# Antibody Fv design against the Clos_1766 MPN domain

The target was the MPN domain of UPF0758 protein Clos_1766 from *Alkaliphilus oremlandii*.

Target sequence: KIKGPDDVSNLLMEEMRYLNKEIFNILLLTTKHDIIAIENISVGSLNASIVHPREVFNRAIKRSSSAIILAHNHPSGDPNPSGEDINITKRLIEAGNIIGISVLDHIIIGDGVYFSMKEHKLI

Starting Fv, numbered sequentially along each chain: VH: EVQLVQSGAEVKKPGASVKVSCKASGYTLTSYFMHWVRQAPGQGLEWIGGILYIIDITIYRRKFQGRVTMTADTSTSTVYMELSSLRSEDTAVYYCARQQRTYILYWGQGTLVTVSS VL: DVQVTQSPSSLSASVGDRVTITCRSSQSFDGENALKRLSWYLHKPGKAPQLLIYETSKRASGVPDRFSGSGSGTDFTLTISSLQPEDFATYYCMQLFNAIHTFGQGTKVEIK

Predicted starting complex, target first:
Amino acid sequence: KIKGPDDVSNLLMEEMRYLNKEIFNILLLTTKHDIIAIENISVGSLNASIVHPREVFNRAIKRSSSAIILAHNHPSGDPNPSGEDINITKRLIEAGNIIGISVLDHIIIGDGVYFSMKEHKLI
Amino acid sequence: EVQLVQSGAEVKKPGASVKVSCKASGYTLTSYFMHWVRQAPGQGLEWIGGILYIIDITIYRRKFQGRVTMTADTSTSTVYMELSSLRSEDTAVYYCARQQRTYILYWGQGTLVTVSS
Amino acid sequence: DVQVTQSPSSLSASVGDRVTITCRSSQSFDGENALKRLSWYLHKPGKAPQLLIYETSKRASGVPDRFSGSGSGTDFTLTISSLQPEDFATYYCMQLFNAIHTFGQGTKVEIK
């Protein structure tokens, strides 16, 4: 059960902090925010063409998800979001609002630290 | 102005298929979630499914899965709903509709489909 | 699947009466998501359905002030403060969840 960004970090930090490529995952959640599944959307590059609403929401719909959380790592260890990270997130939030599946947060995993877009009011 | 104009009434026998069209004007068809909703005699409104072309998502209510196909022809700005293996309980008025944000704002005039032996 | 239940299924009222229709969903959202995904429609015989209220409480263009909506969580209400002759119709709530739209079974409002 996910109650906040610390829970996502506790779940994902050790498997994502040391990766030498960017990995974009989605956490698929029930209405009570229990984890249904964690699914990988992309490996090696993070851009709007690859992290596309179709890819994200087809998986979320198939799993009967109520909500999702986005998570990716920065191999540099610096969890601060890029402009593209923010743009991708806003596109996914817009699509989620149309589809009826909430995008609750985007967590960026660095080296022992994380950045929550929701906590920093970017979304 | 947004308009949704549907094809005319159909009479079908059980076991046949029907394909209803909905021609959209006044907006870019591919950018909006398009839905089909029906009302059988004496019954309420029942959502069948919808298509959001721009992100390639088509969704059907479970009870229609396997019998319904929704498609879009972007060159003619037309969406289609095909319902196969028709039964008498499929007799209904079928509406196409366009979603705005999280609600349905525009509706077609309806197409009566009658299934009788 | 989400179930959406309206109450009552029908009612009779006089012009000028206050009418209240409730809508209960088996699917709860927190806060603003619940409010954003619930809408109300009016349907008269021989006509296409018509949006009345969107996002729980916002009136669609051209809808008179006598119509209002409220609610939260799983429980939502449509109120007609002073029923008019043109308000006889069947009213539906609808909830959006996981790309699926679910209508309530409808409430038929008849004028005495």

All structures and outcomes described here were computational predictions, with no experimental check.

## Trial 1

Combining VH L52R, VH I55E and VL Q27H gave a design far inferior by the score, so the starting Fv remained the baseline. VH Leu52 had grazed target Ile98, VH Ile55 had rested on target His52 and Pro53, and VL Gln27 had met target Thr31. The variant could not be placed reliably, and no single replacement could be blamed.

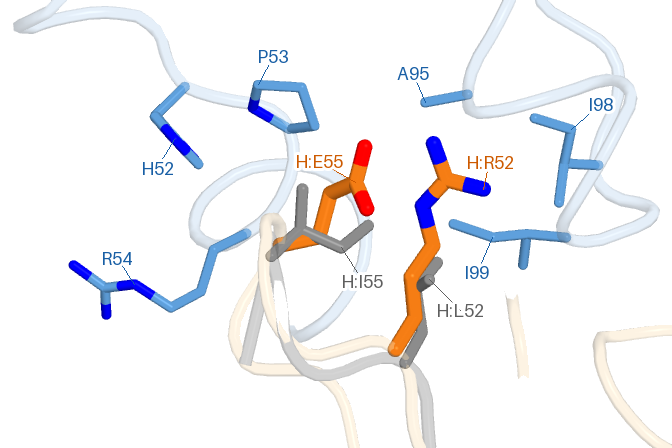
VH I55E and L52R, with old side chains gray, new ones orange, and target residues including His52, Pro53 and Ile98 blue. The close-ups each come from a single predicted structure, whose polar contacts are dashed; some don't hold up in repeat predictions, and the text doesn't count them.

## Trial 2

VL L96T was far inferior by the score and was dropped. The leucine had lain against target Ile99 and Gly100. No dependable pose emerged with the smaller, more polar threonine, suggesting that this patch needed nonpolar cover.

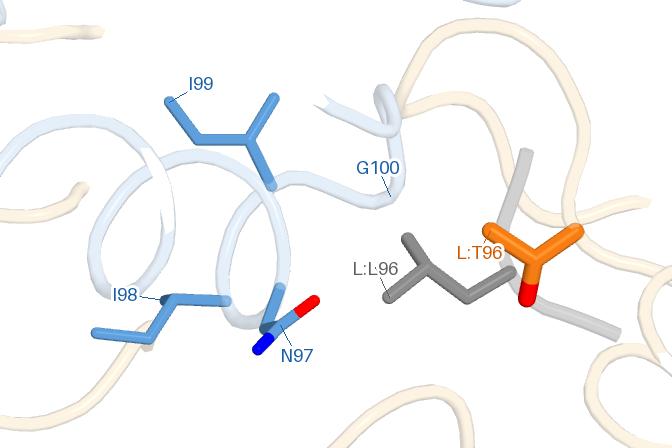
VL L96T beside target Ile98, Ile99 and Gly100.

## Trial 3

VH I59Q scored about level with the baseline and was not kept. Glutamine only brushed target Ile61, where isoleucine had packed. New contacts, from VH Ile55 to target Arg54 and VH Ile57 to target Ile99, may have compensated.

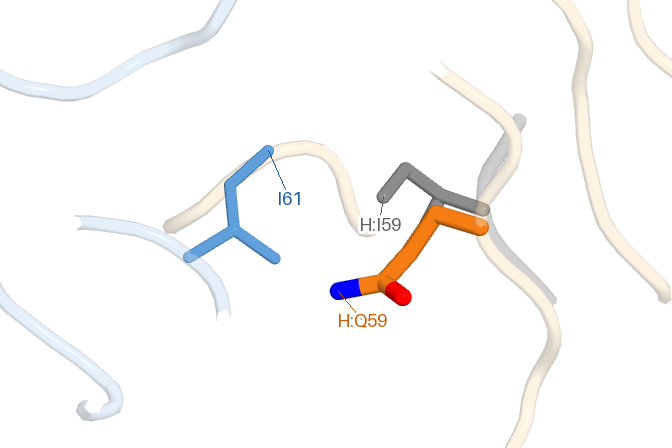
VH I59Q beside target Ile61.

## Trial 4

With VL Q27T, R37Y and A99W, the design was far inferior by the score, and the baseline stood. VL Arg37 had hydrogen-bonded to target Ser102 and the Gly100 backbone, while VL Ala99 had sat against target Ile61 and paired backbones with target Ile99. Lost bonds or crowding by tryptophan were plausible causes, but there was no reliable pose to examine.

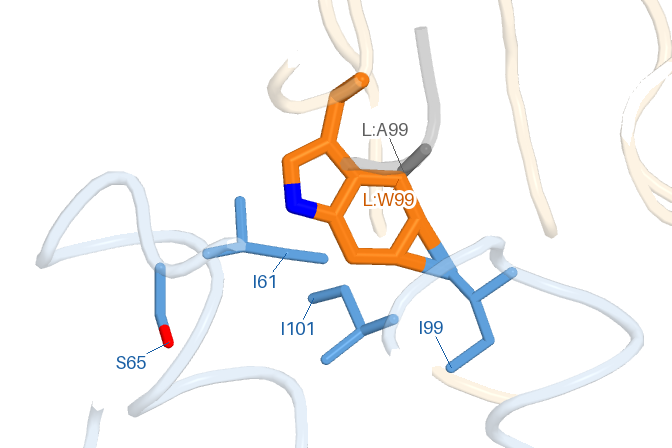
VL A99W with target Ile61, Ser65, Ile99 and Ile101.

## Trial 5

VH D56W left the score essentially unchanged and was not adopted. Despite its size, tryptophan scarcely reached target Arg54, which aspartate had lain against. VH Leu52 gained packing with target Ile98 and Ile99, perhaps balancing contacts lost at target His52, Ile61 and Thr31.

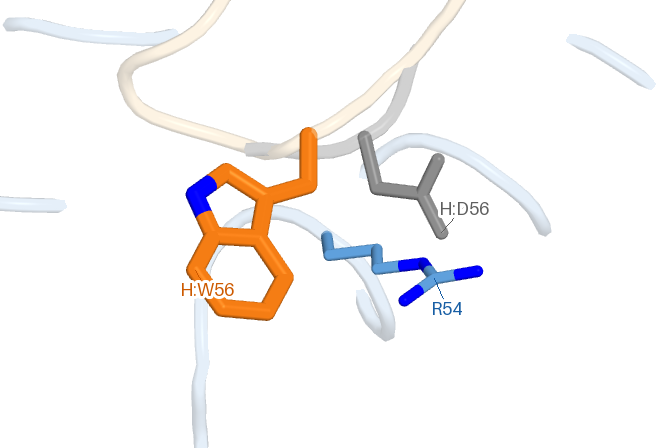
VH D56W beside target Arg54.

## Trial 6

VH I55D roughly tied with the baseline, which was retained. Aspartate left target His52, kept Pro53 and formed a salt bridge with target Arg91, while VH Asp56 paired with target Arg54. Losses at target Ile61, Thr31 and Ser65 may have cancelled these gains.

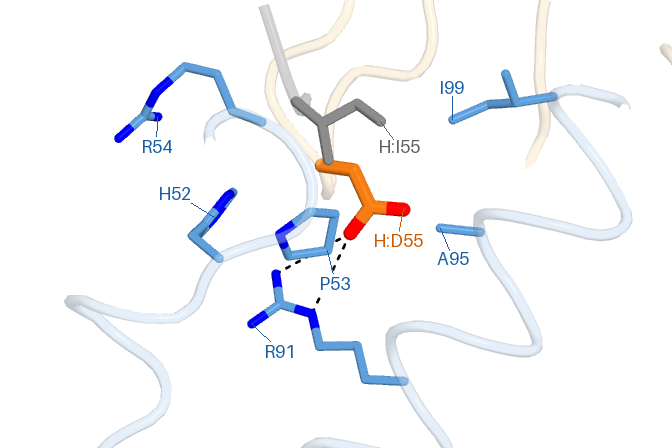
VH I55D with target His52, Pro53, Arg54 and Arg91.

## Trial 7

Together, VL N33Y, R37T and F97Y were far inferior by the score and were discarded. VL Asn33 and Arg37 had both hydrogen-bonded to target Ser102, and VL Phe97 had covered target Thr31 and Ser66. The new pose was uncertain. As in trial 4, VL Arg37 had been removed, which suggested a role for it without isolating one.

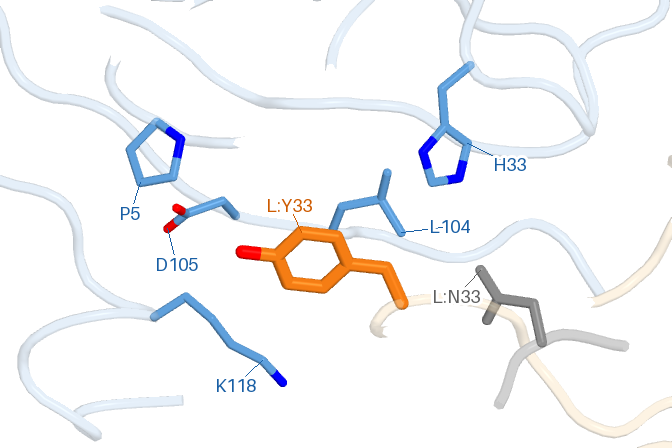
VL N33Y near target His33, Leu104 and Asp105, with the old binder laid onto the new pose.

## Trial 8

VH I55Y, VH I57W and VL Q27S made no appreciable difference to the score and were set aside. Tyrosine added target Ala95 to its position's contacts, tryptophan exchanged target Ile61 for Phe57 and Ile99, and serine only skimmed target Thr31. This VH loop apparently had room for aromatic rings, though the combination brought no net benefit.

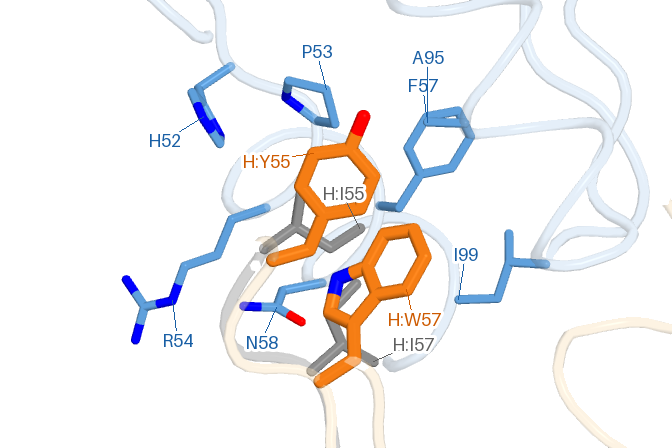
VH I55Y and I57W with target Pro53, Phe57, Ala95 and Ile99.

## Trial 9

By the score, VH I59M was inferior, so isoleucine stayed. Methionine still met target Ile61, and neighboring VH residues gained contacts. However, VL Phe97 lost target Thr31, and VL Asn98 lost target Ser64 and Ser65. The longer side chain may have shifted how the Fv sat.

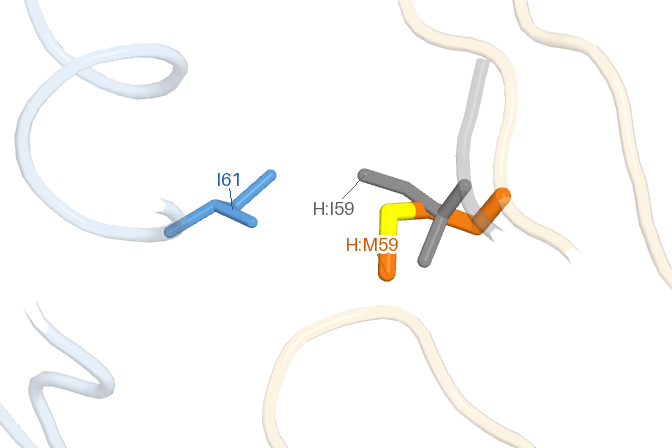
VH I59M beside target Ile61.

## Trial 10

VH I55E was slightly superior by the score and became the baseline. Glutamate gave up target His52, kept Pro53 and formed a salt bridge with target Arg91. VH Asp56 also paired with target Arg54, and VH Ile57 moved from target Ile61 to Arg54.

Complementary charge probably helped, but aspartate had made the same bridges without a gain, so glutamate's extra reach may have mattered. The result also implicated the accompanying replacements, or the combination, in trial 1.

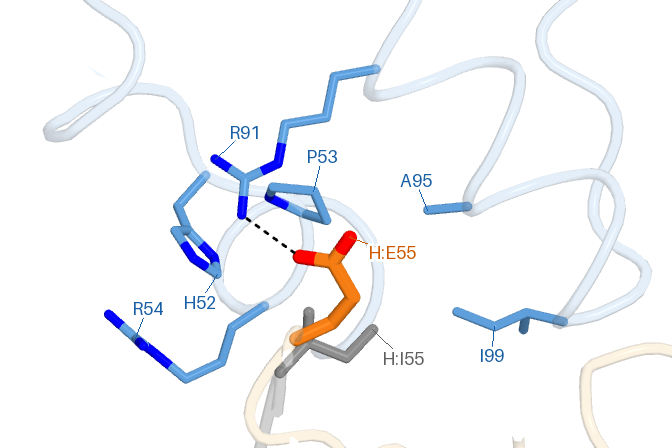
VH I55E with target His52, Pro53, Arg54 and Arg91.

## Trial 11

The set of VH E55I, VH I57L and VL A99G proved inferior by the score and was rejected. Leucine reached target Ile61 and Ile99, while glycine lost Ile61 but kept the backbone bond to Ile99. Both salt bridges to the target arginines disappeared, a plausible cause that this combination could not establish.

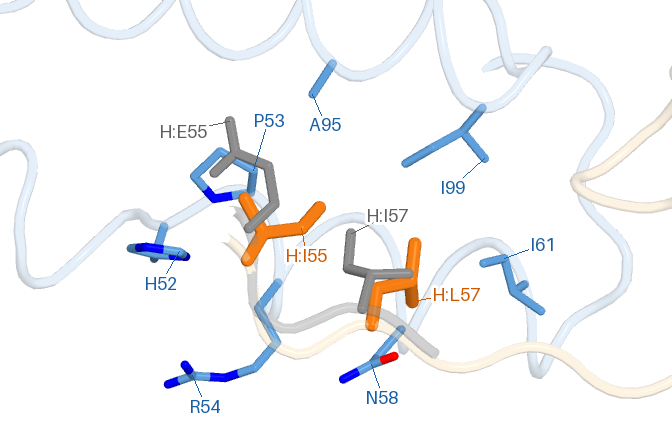
VH E55I and I57L with target His52, Pro53, Ile61 and Ile99.

## Trial 12

VH R101W came out inferior by the score and was not kept. Arginine had lightly touched target Asn97 and Ile98, whereas tryptophan settled against Asn97. Hydrogen bonds appeared to target Arg54 and His33, and that to Ser65 vanished. These contacts did not clearly explain the decline.

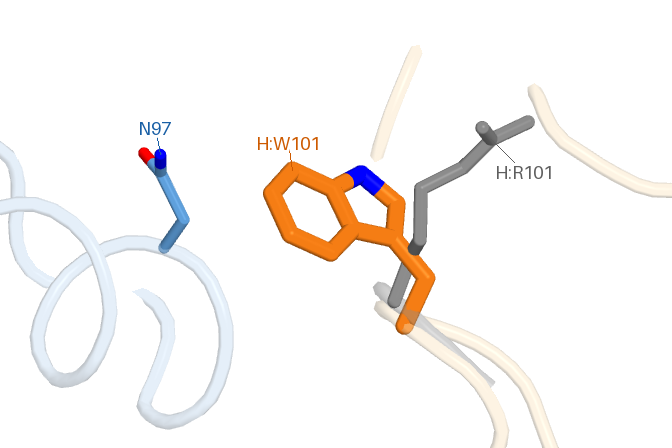
VH R101W beside target Asn97.

## Trial 13

A design carrying VH E55I, VH I104L and VL D30S was inferior by the score, leaving the baseline in place. Neither of the latter two positions contacted the target steadily, before or after. The bridges to target Arg91 and Arg54 were again lost, adding circumstantial support for VH Glu55.

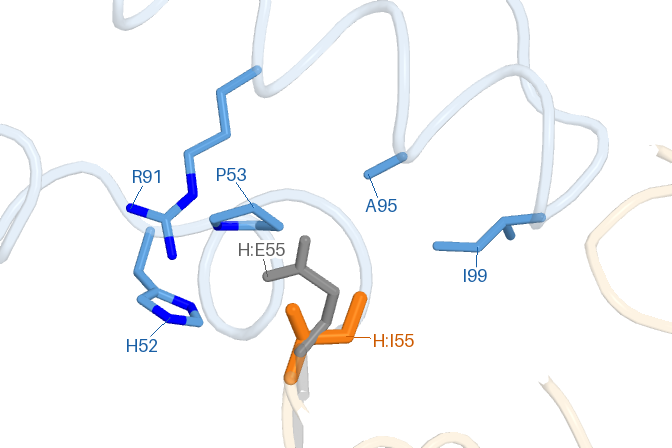
VH E55I with target His52, Pro53 and Arg91.

## Trial 14

VL Q27Y made the design far inferior by the score and was dropped. Glutamine only grazed target Thr31 in this baseline, yet tyrosine left no trustworthy pose. Since serine had been tolerated in trial 8, the ring may have crowded the site or disturbed its own loop.

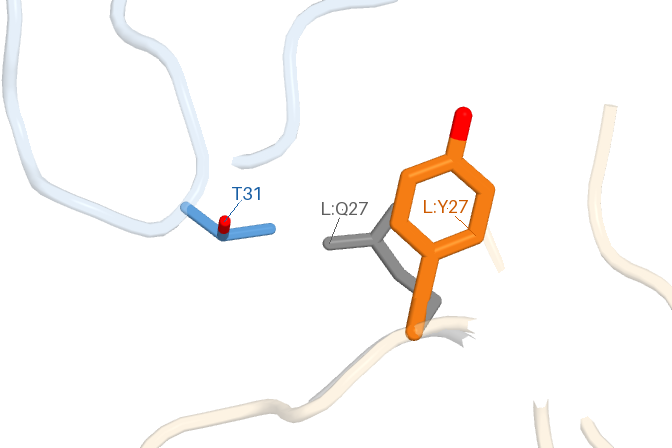
VL Q27Y beside target Thr31.

## Trial 15

VL N98A was superior by the score and was carried forward with VH I55E. Alanine gave up the hydrogen bond to the backbone of target Ser65, kept Ser64 and added Ile101. It also restored the starting design's backbone pairing with target Gly100. The smaller side chain probably let the loop fit more closely.

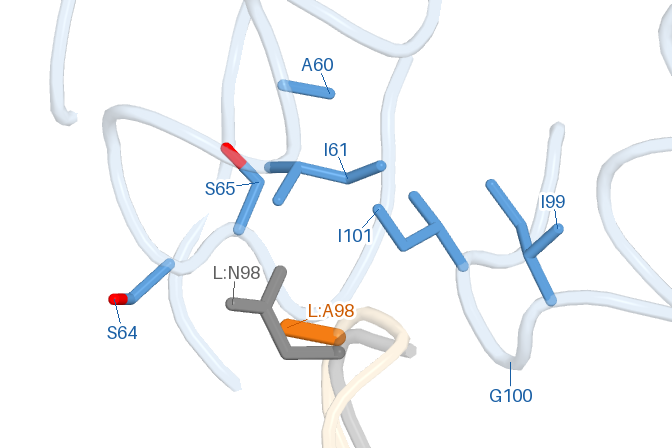
VL N98A with target Ser64, Ser65, Gly100 and Ile101.

## Trial 16

The score hardly moved with VH I57L, and the baseline was retained. Leucine lay against target Ile61 and Ile99 instead of Arg54, apparently an even exchange between similar hydrophobic side chains.

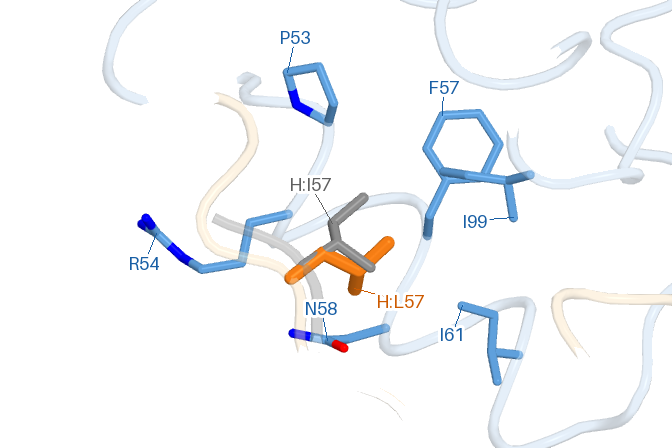
VH I57L with target Arg54, Ile61 and Ile99.

## Trial 17

VH T28I, VH Y53K and VL A99G together scored on a par with the baseline and were not adopted. Neither VH position made a lasting target contact. Glycine lost alanine's packing against target Ile61 but preserved the backbone bond to target Ile99, suggesting that the methyl group was dispensable here.

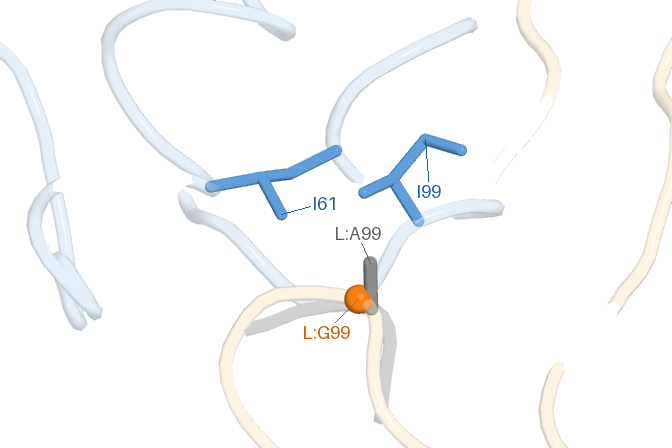
VL A99G beside target Ile61 and Ile99.

## Trial 18

VL N33D, A99G and H101R yielded a design superior by the score, and all three entered the baseline. Aspartate maintained the hydrogen bond to target Ser102. Glycine lost both the packing against target Ile61 and the backbone bond to Ile99. Arginine donated a hydrogen bond to the backbone of target Ile98, where histidine had made no steady contact.

Elsewhere, packing was gained at target Ile99 and Thr31 and lost at Ile101. Arginine's reach was a plausible source of the improvement, but it was never tested alone.

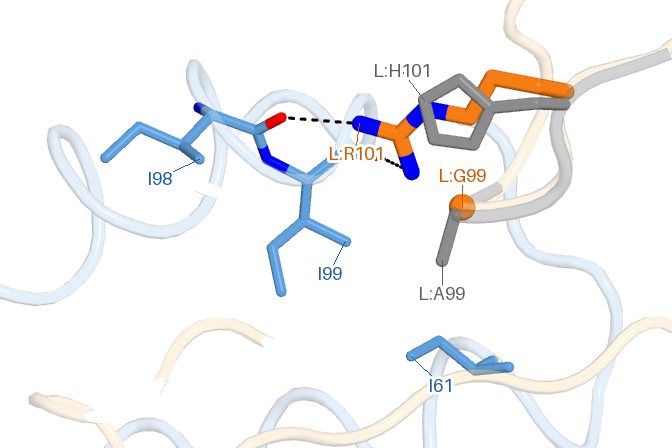
VL A99G and H101R with target Ile61, Ile98 and Ile99.

## The final design and what the target favored

The best design carried VH I55E and VL N33D, N98A, A99G and H101R. It was far superior to the start by the score, and its interface was predicted with confidence.

Final sequence: VH: EVQLVQSGAEVKKPGASVKVSCKASGYTLTSYFMHWVRQAPGQGLEWIGGILYIEDITIYRRKFQGRVTMTADTSTSTVYMELSSLRSEDTAVYYCARQQRTYILYWGQGTLVTVSS VL: DVQVTQSPSSLSASVGDRVTITCRSSQSFDGEDALKRLSWYLHKPGKAPQLLIYETSKRASGVPDRFSGSGSGTDFTLTISSLQPEDFATYYCMQLFAGIRTFGQGTKVEIK

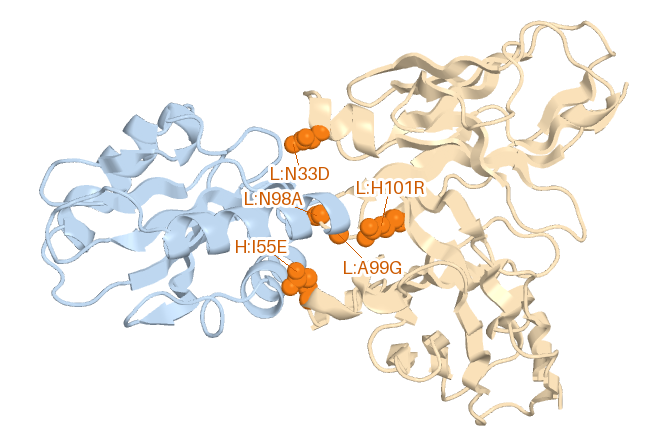
The final complex, with the target pale blue, the binder pale orange and side chains differing from the start as orange spheres.

The predictions favored a binder centered on target Ile98 through Ser102, covering the nonpolar side chains and hydrogen-bonding to the exposed backbone. Hydrophobic VH Phe33, Leu52, Ile57 and Ile59 and VL Leu96 supplied the cover. Long polar side chains at VH Gln99, VL Arg37 and VL Arg101 reached the backbone, while VL Asp33 and Arg37 engaged target Ser102. Small residues suited VL 98 and 99, with alanine preferred to asparagine at the first and glycine tolerated at the second.

Near target Arg91 and Arg54, the predictions modestly favored the acidic pair VH Glu55 and Asp56, although that loop accepted varied side chains. They disfavored threonine at VL 96 and tyrosine at VL 27 strongly, and methionine at VH 59 and tryptophan at VH 101 less severely. Removing VL Arg37, or introducing VL Trp99 or VH Arg52, also looked risky, though that evidence came only from combined replacements.